Scientist: The target is phosphopantetheine adenylyltransferase from Gammaproteobacteria: MSTKAIYPGTFDPITNGHIDIVTRAASMFDKVVLAIAASPSKKPMFSLDERIALAEQATAHLVNVEVIGFQ

The starting antibody Fv, numbered sequentially along each chain, is: VH: EVQLVQSGAEVKKPGASVKVSCKASGYTSDDDFMHWVRQAPGQGLEWIGGIIFQIGDEVYRRKFQGRVTMTADTSTSTVYMELSSLRSEDTAVYYCARHDLFLYTYVWGQGTLVTVSS VL: DVQVTQSPSSLSASVGDRVTITCRSSQSMSDDEGPGAMSWYLHKPGKAPQLLIYETKTRASGVPDRFSGSGSGTDFTLTISSLQPEDFATYYCMQHFIVIITFGQGTKVEIK

This is the structural model for those sequences.
Amino acid sequence: MSTKAIYPGTFDPITNGHIDIVTRAASMFDKVVLAIAASPSKKPMFSLDERIALAEQATAHLVNVEVIGFQ
Amino acid sequence: EVQLVQSGAEVKKPGASVKVSCKASGYTSDDDFMHWVRQAPGQGLEWIGGIIFQIGDEVYRRKFQGRVTMTADTSTSTVYMELSSLRSEDTAVYYCARHDLFLYTYVWGQGTLVTVSS
Amino acid sequence: DVQVTQSPSSLSASVGDRVTITCRSSQSMSDDEGPGAMSWYLHKPGKAPQLLIYETKTRASGVPDRFSGSGSGTDFTLTISSLQPEDFATYYCMQHFIVIITFGQGTKVEIK
């Protein structure tokens, strides 16, 4: 079993449902990577930078969660 | 529709490495994760690990950590799995699978037989 | 590590029989939707695995309604209500949590 989990998605923006899943993952794995897709084809409501910032704020209480963006 | 085409069968000696490719066509999603799964003769399906295609971030099952490397080439829509220090128990059919993270559905490659014989 | 134990390892059945296969997860990660869901696959030699059920109980496109899935918590079940000749295969449960997946050991369903 991996000690790392990866949670990819659009997160436009991150919801309480997403936070519940990330919180469960953070209790089970040494590291959780929340990977936010740019998703231009889905015409997201928030920019990638805005979605990253919102996700970082929403998961700031979880010490082993890292938020990254990708194209 | 997405299709996955894998590289051909390989025969290797113990201690060697093998690199299997998986080329995707009809790619339509930004949120894809590519898995590798194997089945040894007479055994069940075993997950090896996977990679986010777009950024090359990977996760491996602990059993394979240190022996497996997964990479992605976005310019050719191809992912690779390299398994090193091969043993006879690594003889298996290796599958790639594309994970659609919105629908939790998977598209599978045709499989690649890797035979490790001394 | 999450472990998934599948039973039975094999069974013999006749066409028309009701078949039940179970999987137990070592950890309760179940949510009928999302990271703890159970999937079921059919696998025949020389072919890629075929998805039957995802999200514990949702049939994949084109899968006959004789296949159904159920369960929650740590215990999950695949039921084939009336076995057909094309259903003789090995069946696997697969639990996923985000991108981490774990297969059961498989159940070989053989013709009696």

Colleague: All structures and effects here are computed, not measured by experiment.

Scientist: In brief, what is the predicted binding consequence of heavy D30T, D31N and L101G?

Colleague: A steep decline. In the starting design, heavy Asp30 and Asp31 only graze the target, while heavy Leu101 in CDR-H3 rests against target Pro8. The variant cannot be placed reliably. Glycine removes a hydrophobic side chain and may loosen the loop, but any of the mutations could be responsible. The start remains the working design.

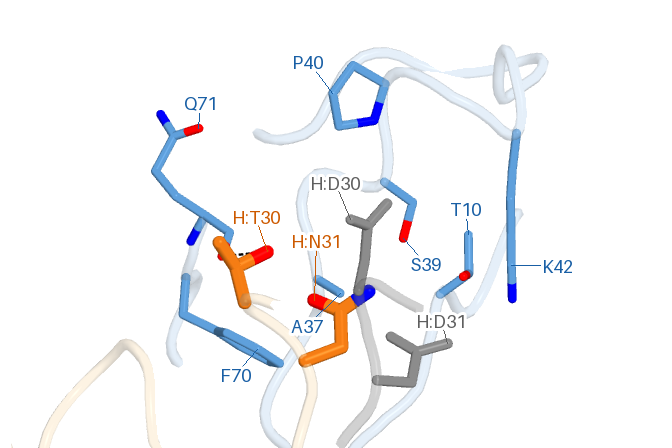
Heavy D30T and D31N near target Ser39, Pro40 and Lys42, with old side chains gray, new ones orange and target residues blue. These views use one predicted model apiece and draw its polar contacts as dashes; the discussion ignores those that don't recur across predictions.

Scientist: Is light M29F likely to gain or lose affinity?

Colleague: Likely neither; predicted affinity holds. Light Met29 in CDR-L1 brushes target Arg24, and phenylalanine lies against it more fully. That closer contact brings no evident benefit, so methionine stays.

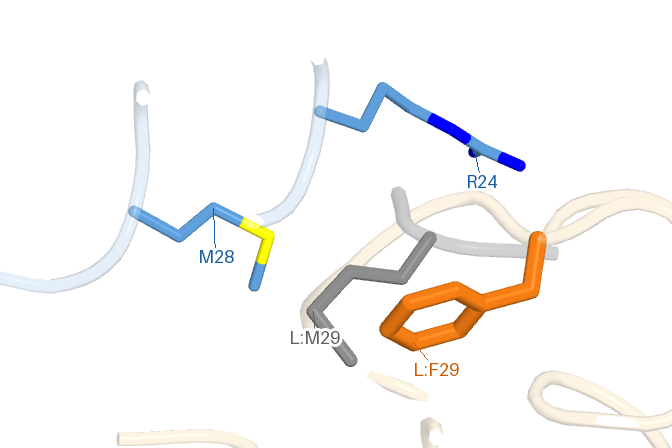
Light M29F beside target Arg24 and Met28.

Scientist: What would you expect light V99S to do to binding strength, if anything?

Colleague: I would expect it to strengthen binding. Light Val99 in CDR-L3 sits against target Ile6 and Pro8. Serine still touches Ile6 and now hydrogen-bonds to its backbone through both main chain and side chain. A small polar residue probably lets the loop pair with this target strand, outweighing the contact lost between light Pro35 and target Ile21. V99S enters the working design.

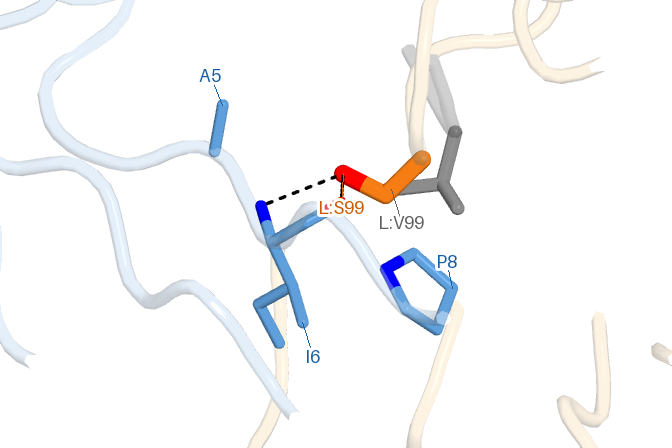
Light V99S with target Ala5, Ile6 and Pro8.

Scientist: Sum up the effect on binding of heavy I55V with light Q27I and S28V.

Colleague: Essentially none is predicted. Heavy Val55 in CDR-H2 meets target Phe70 as isoleucine does. In CDR-L1, light position 27 loses its contact with target Met28, and light position 28 its backbone hydrogen bond to target Arg24. Elsewhere, some packing on target Phe70 and Arg24 goes, while light Ile100 reaches target Ala5. The losses seem minor or offset, and the mutations are not kept.

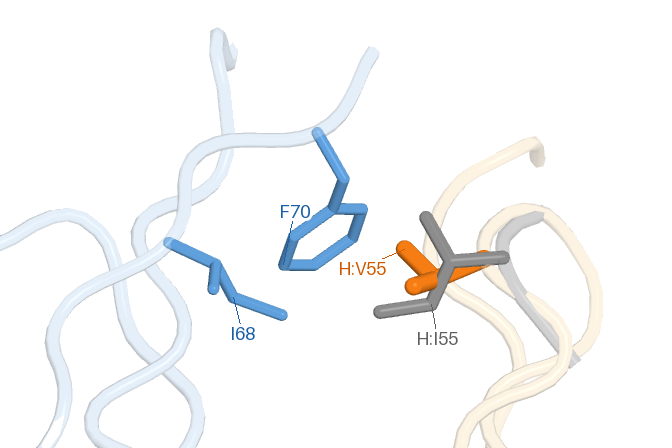
Heavy I55V near target Ile68 and Phe70.

Scientist: Assess whether heavy D30I with F33R gains or loses affinity.

Colleague: It is predicted to lose a great deal. In CDR-H1, heavy Asp30 only skims target Pro40 and Gln71, but heavy Phe33 lies against target Ile6. No dependable bound arrangement emerges for the variant. Putting a charge beside that hydrophobic side chain is a plausible cause, though D30I may contribute. Both are dropped.

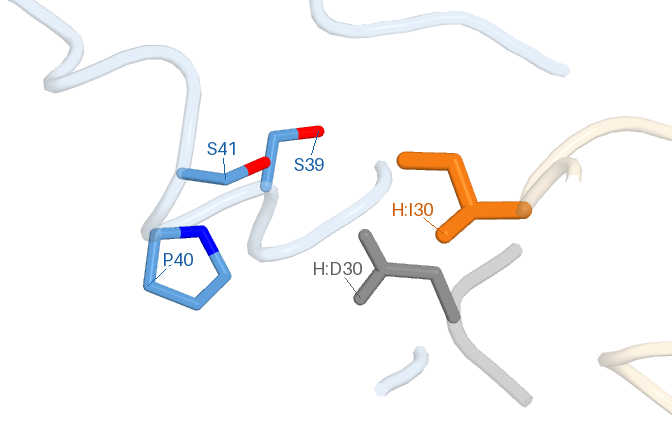
Heavy D30I near target Ser39, Pro40 and Ser41.

Scientist: What would you expect from light S99R?

Colleague: Much weaker predicted binding. Light Ser99 hydrogen-bonds to the backbone of target Ile6, and with arginine the complex has no trustworthy structure. The long, charged side chain probably cannot fit so close to the strand. Serine stays.

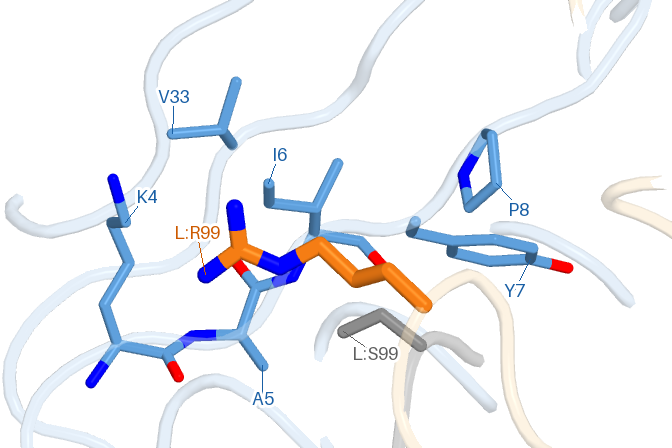
Light S99R laid onto the earlier design's pose, with target Lys4 through Pro8 and Val33.

Scientist: Briefly, what follows for binding from heavy D57T with light D31A and I98V?

Colleague: No real change is predicted. Heavy Thr57 keeps the contact with target Ile6 but gives up aspartate's salt bridge to target Lys4. The shorter light Val98 retains target Ile6 and Tyr7 but loses Ala5, and heavy Gln54 leaves target Phe70. Light position 31 has no lasting contact either way. The salt bridge appears dispensable in this combination, but the working design is unchanged.

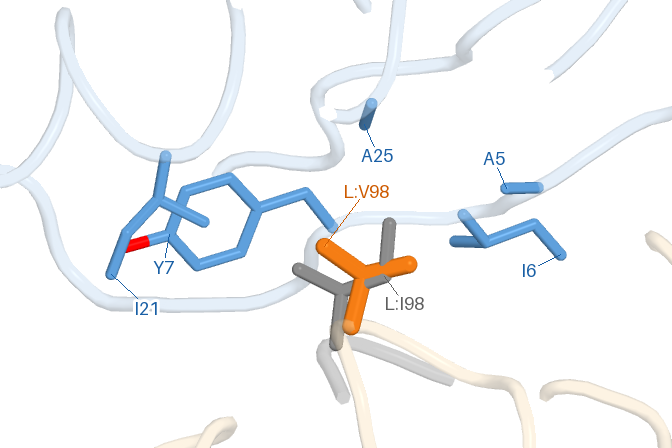
Light I98V among target Ala5, Ile6, Tyr7, Ile21 and Ala25.

Scientist: Is a design with light P35G and G36N likely to gain or lose affinity?

Colleague: It is predicted to gain. Light Pro35 touches target Tyr7, while light Gly36 makes no consistent contact. Afterwards, light Gly35 is free of the target and light Asn36 lies against target Ile21, on a helix. Moving the flexible glycine may let CDR-L1 settle more comfortably, although the individual contributions are unknown. Both are carried forward.

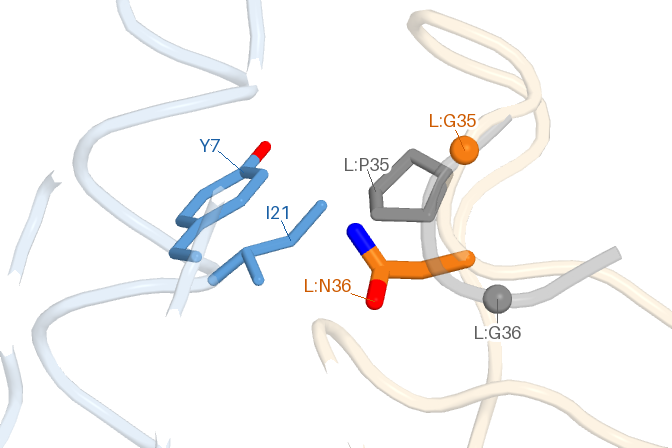
Light P35G and G36N with target Tyr7 and Ile21.

Scientist: What should heavy E58F with light F97M do to binding?

Colleague: Weaken it, by the prediction. Light Phe97 in CDR-L3 spans target Ile21, Arg24, Ala25 and Met28, whereas methionine holds none of them steadily. Heavy position 58 loses its backbone hydrogen bond to target Lys4. Light Asp31 gains a hydrogen bond to target Tyr7, but heavy Phe33 and Ile52 come away from target Ile6 and Phe70, respectively. The helix may prefer a rigid ring to a flexible chain, but either mutation could do the damage. Neither is kept.

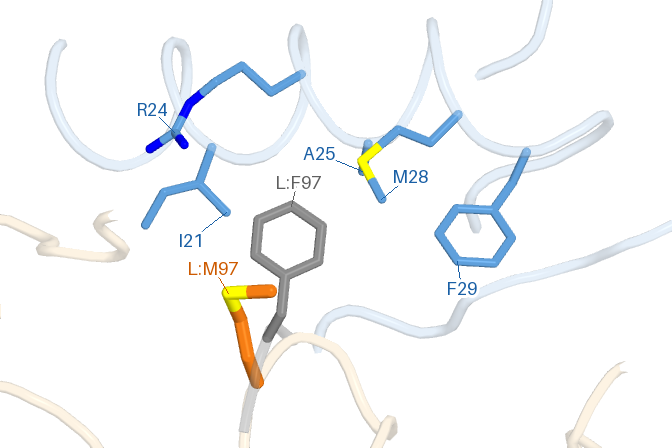
Light F97M with target Ile21, Arg24, Ala25, Met28 and Phe29.

Scientist: Describe the binding consequence of light S99R in the current working design.

Colleague: A sharp predicted decline again. Light Ser99 still pairs with the backbone of target Ile6, and the arginine variant again finds no convincing placement. The altered CDR-L1 apparently does nothing to accommodate it, so serine remains.

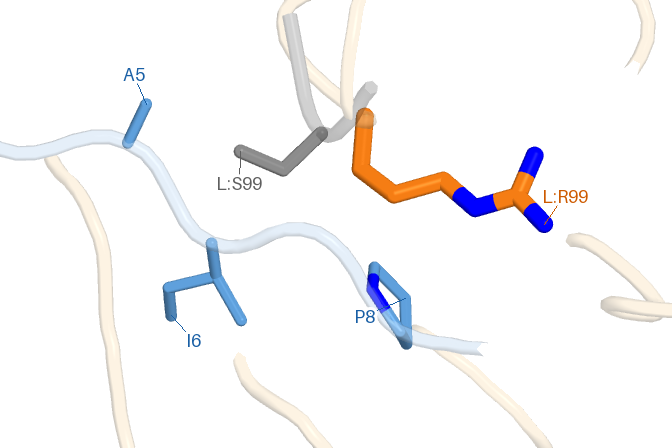
Light S99R beside target Ala5, Ile6 and Pro8.

Scientist: Would heavy D30S, F33P and I55V gain or lose affinity?

Colleague: A large loss is predicted. Heavy positions 30 and 33 let go of target Pro40 and Ile6, respectively, and heavy position 55 shifts from target Phe70 to Ile68. Heavy Glu58 also loses its backbone hydrogen bond to target Lys4. New contacts, from heavy Asp31 to target Phe70 and from light Ile98 to target Ile21 and Ala25, do not compensate. Losing the heavy Phe33 ring is again a suspect, and proline may distort the loop, but heavy Asp30 changes in both cases too. The working design stands.

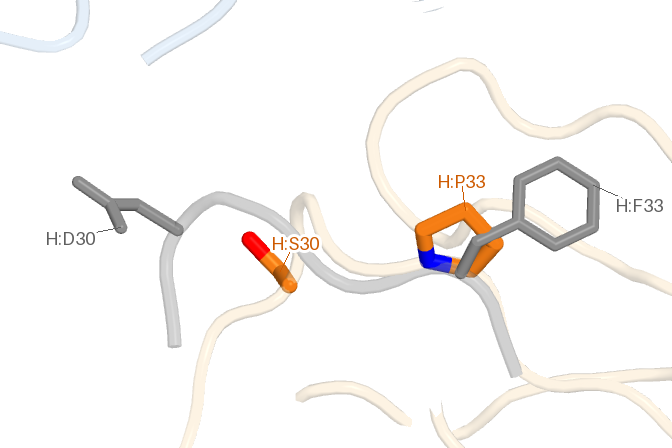
Heavy D30S and F33P, with the old binder laid onto the new pose and no target residue near enough to draw.

Scientist: What would you expect heavy I52L to do, if anything?

Colleague: I would expect stronger binding. Heavy Ile52 in CDR-H2 touches target Ile6 and Phe70, while leucine keeps only Phe70, so the contacts do not explain the gain. Leucine branches farther from the backbone and may simply fit with less strain. It joins the working design.

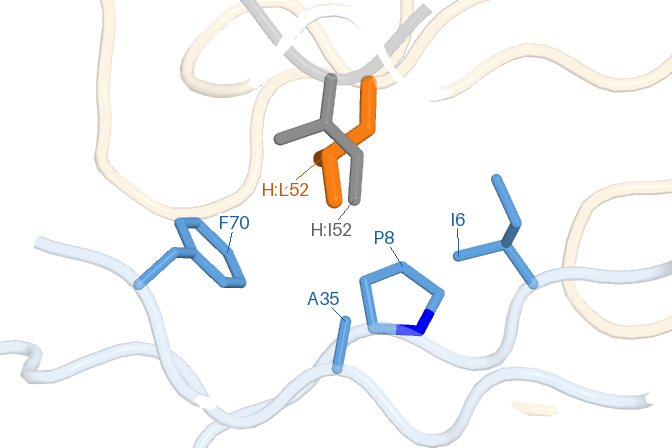
Heavy I52L with target Ile6, Pro8, Ala35 and Phe70.

Scientist: What is the predicted binding consequence of light F97W?

Colleague: Decline. Light Phe97 here covers target Ile21, Ala25 and Met28. Tryptophan keeps these and adds target Arg24, so lost contact is not the explanation. The bulkier ring may fit less well between loop and helix. Phenylalanine stays.

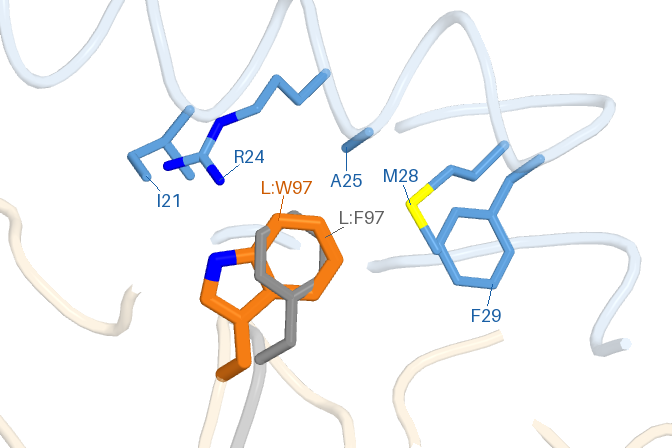
Light F97W with target Ile21, Arg24, Ala25, Met28 and Phe29.

Scientist: Assess whether light G34E, T56I and H96L gain or lose affinity.

Colleague: They are predicted to gain. None of the original residues engages the target consistently. Light Glu34 in CDR-L1 now makes a backbone hydrogen bond to target Tyr7, and both rests against and hydrogen-bonds to target His18, a suitable partner for a carboxylate. Light Ile56 and Leu96 still make no stable contact. G34E is the likeliest contributor, though the others could help shape the loops. All are kept.

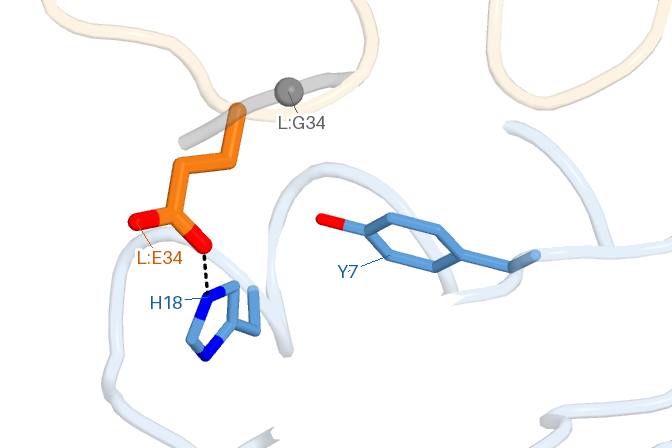
Light G34E with target Tyr7 and His18.

Scientist: What would you expect from heavy I55F and D57N with light I100V?

Colleague: Weaker predicted binding. Heavy Phe55 reaches target Ala35 and Ile68 as well as Phe70, and light Glu33 picks up target Ile21. However, heavy Asn57 reduces the salt bridge with target Lys4 to a hydrogen bond, and light Val100 keeps target Phe29 but loses Ala5. Since the earlier design with heavy D57T tolerates losing that bridge, crowding by the new ring or poorer filling by valine may matter more. None is adopted.

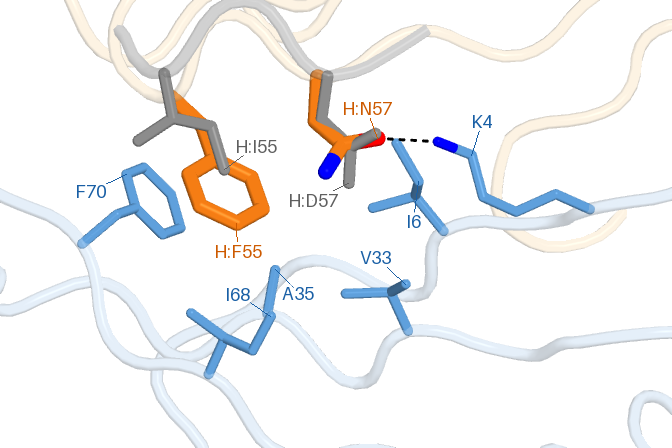
Heavy I55F and D57N with target Lys4, Ile6, Ala35, Ile68 and Phe70.

Scientist: Which design is best overall?

Colleague: The one carrying heavy I52L and light G34E, P35G, G36N, T56I, H96L and V99S. It is predicted to bind far better than the start, with a confidently modelled interface: VH: EVQLVQSGAEVKKPGASVKVSCKASGYTSDDDFMHWVRQAPGQGLEWIGGILFQIGDEVYRRKFQGRVTMTADTSTSTVYMELSSLRSEDTAVYYCARHDLFLYTYVWGQGTLVTVSS VL: DVQVTQSPSSLSASVGDRVTITCRSSQSMSDDEEGNAMSWYLHKPGKAPQLLIYEIKTRASGVPDRFSGSGSGTDFTLTISSLQPEDFATYYCMQLFISIITFGQGTKVEIK

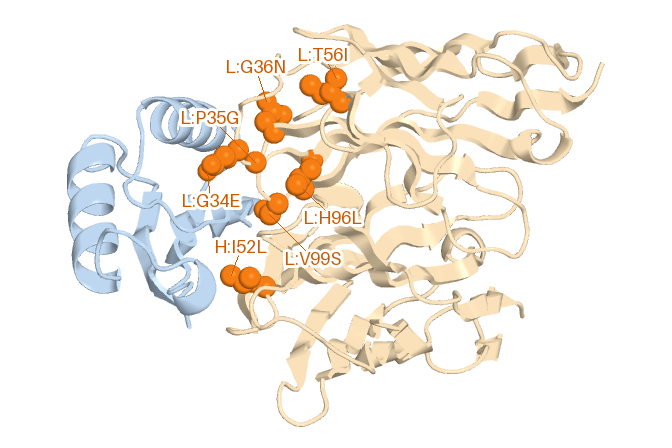
The final complex, with the target pale blue, the binder pale orange and side chains that differ from the start as orange spheres.

Scientist: What does this target want from a binder?

Colleague: The predictions favor backbone pairing at target Ile6, surrounded by hydrophobic packing. That means a small, polar serine at light 99, flanked by aliphatic residues at light 98 and 100, with heavy Phe33, Val59 and Leu101 along the same target strand. Heavy Leu52 and Ile55 meet target Phe70, while heavy Asp57 and Glu58 make polar contacts with target Lys4. On the target helix, they favor phenylalanine at light 97 and a CDR-L1 that brings light Glu34 to target His18 and light Asn36 to target Ile21.

They disfavor arginine at light 99 and tryptophan at light 97. Replacing heavy Asp30, Phe33 or Leu101 also looks risky, though that evidence comes only from combined mutations. Larger side chains that touch more of this target do not necessarily improve predicted binding; fit appears to matter more.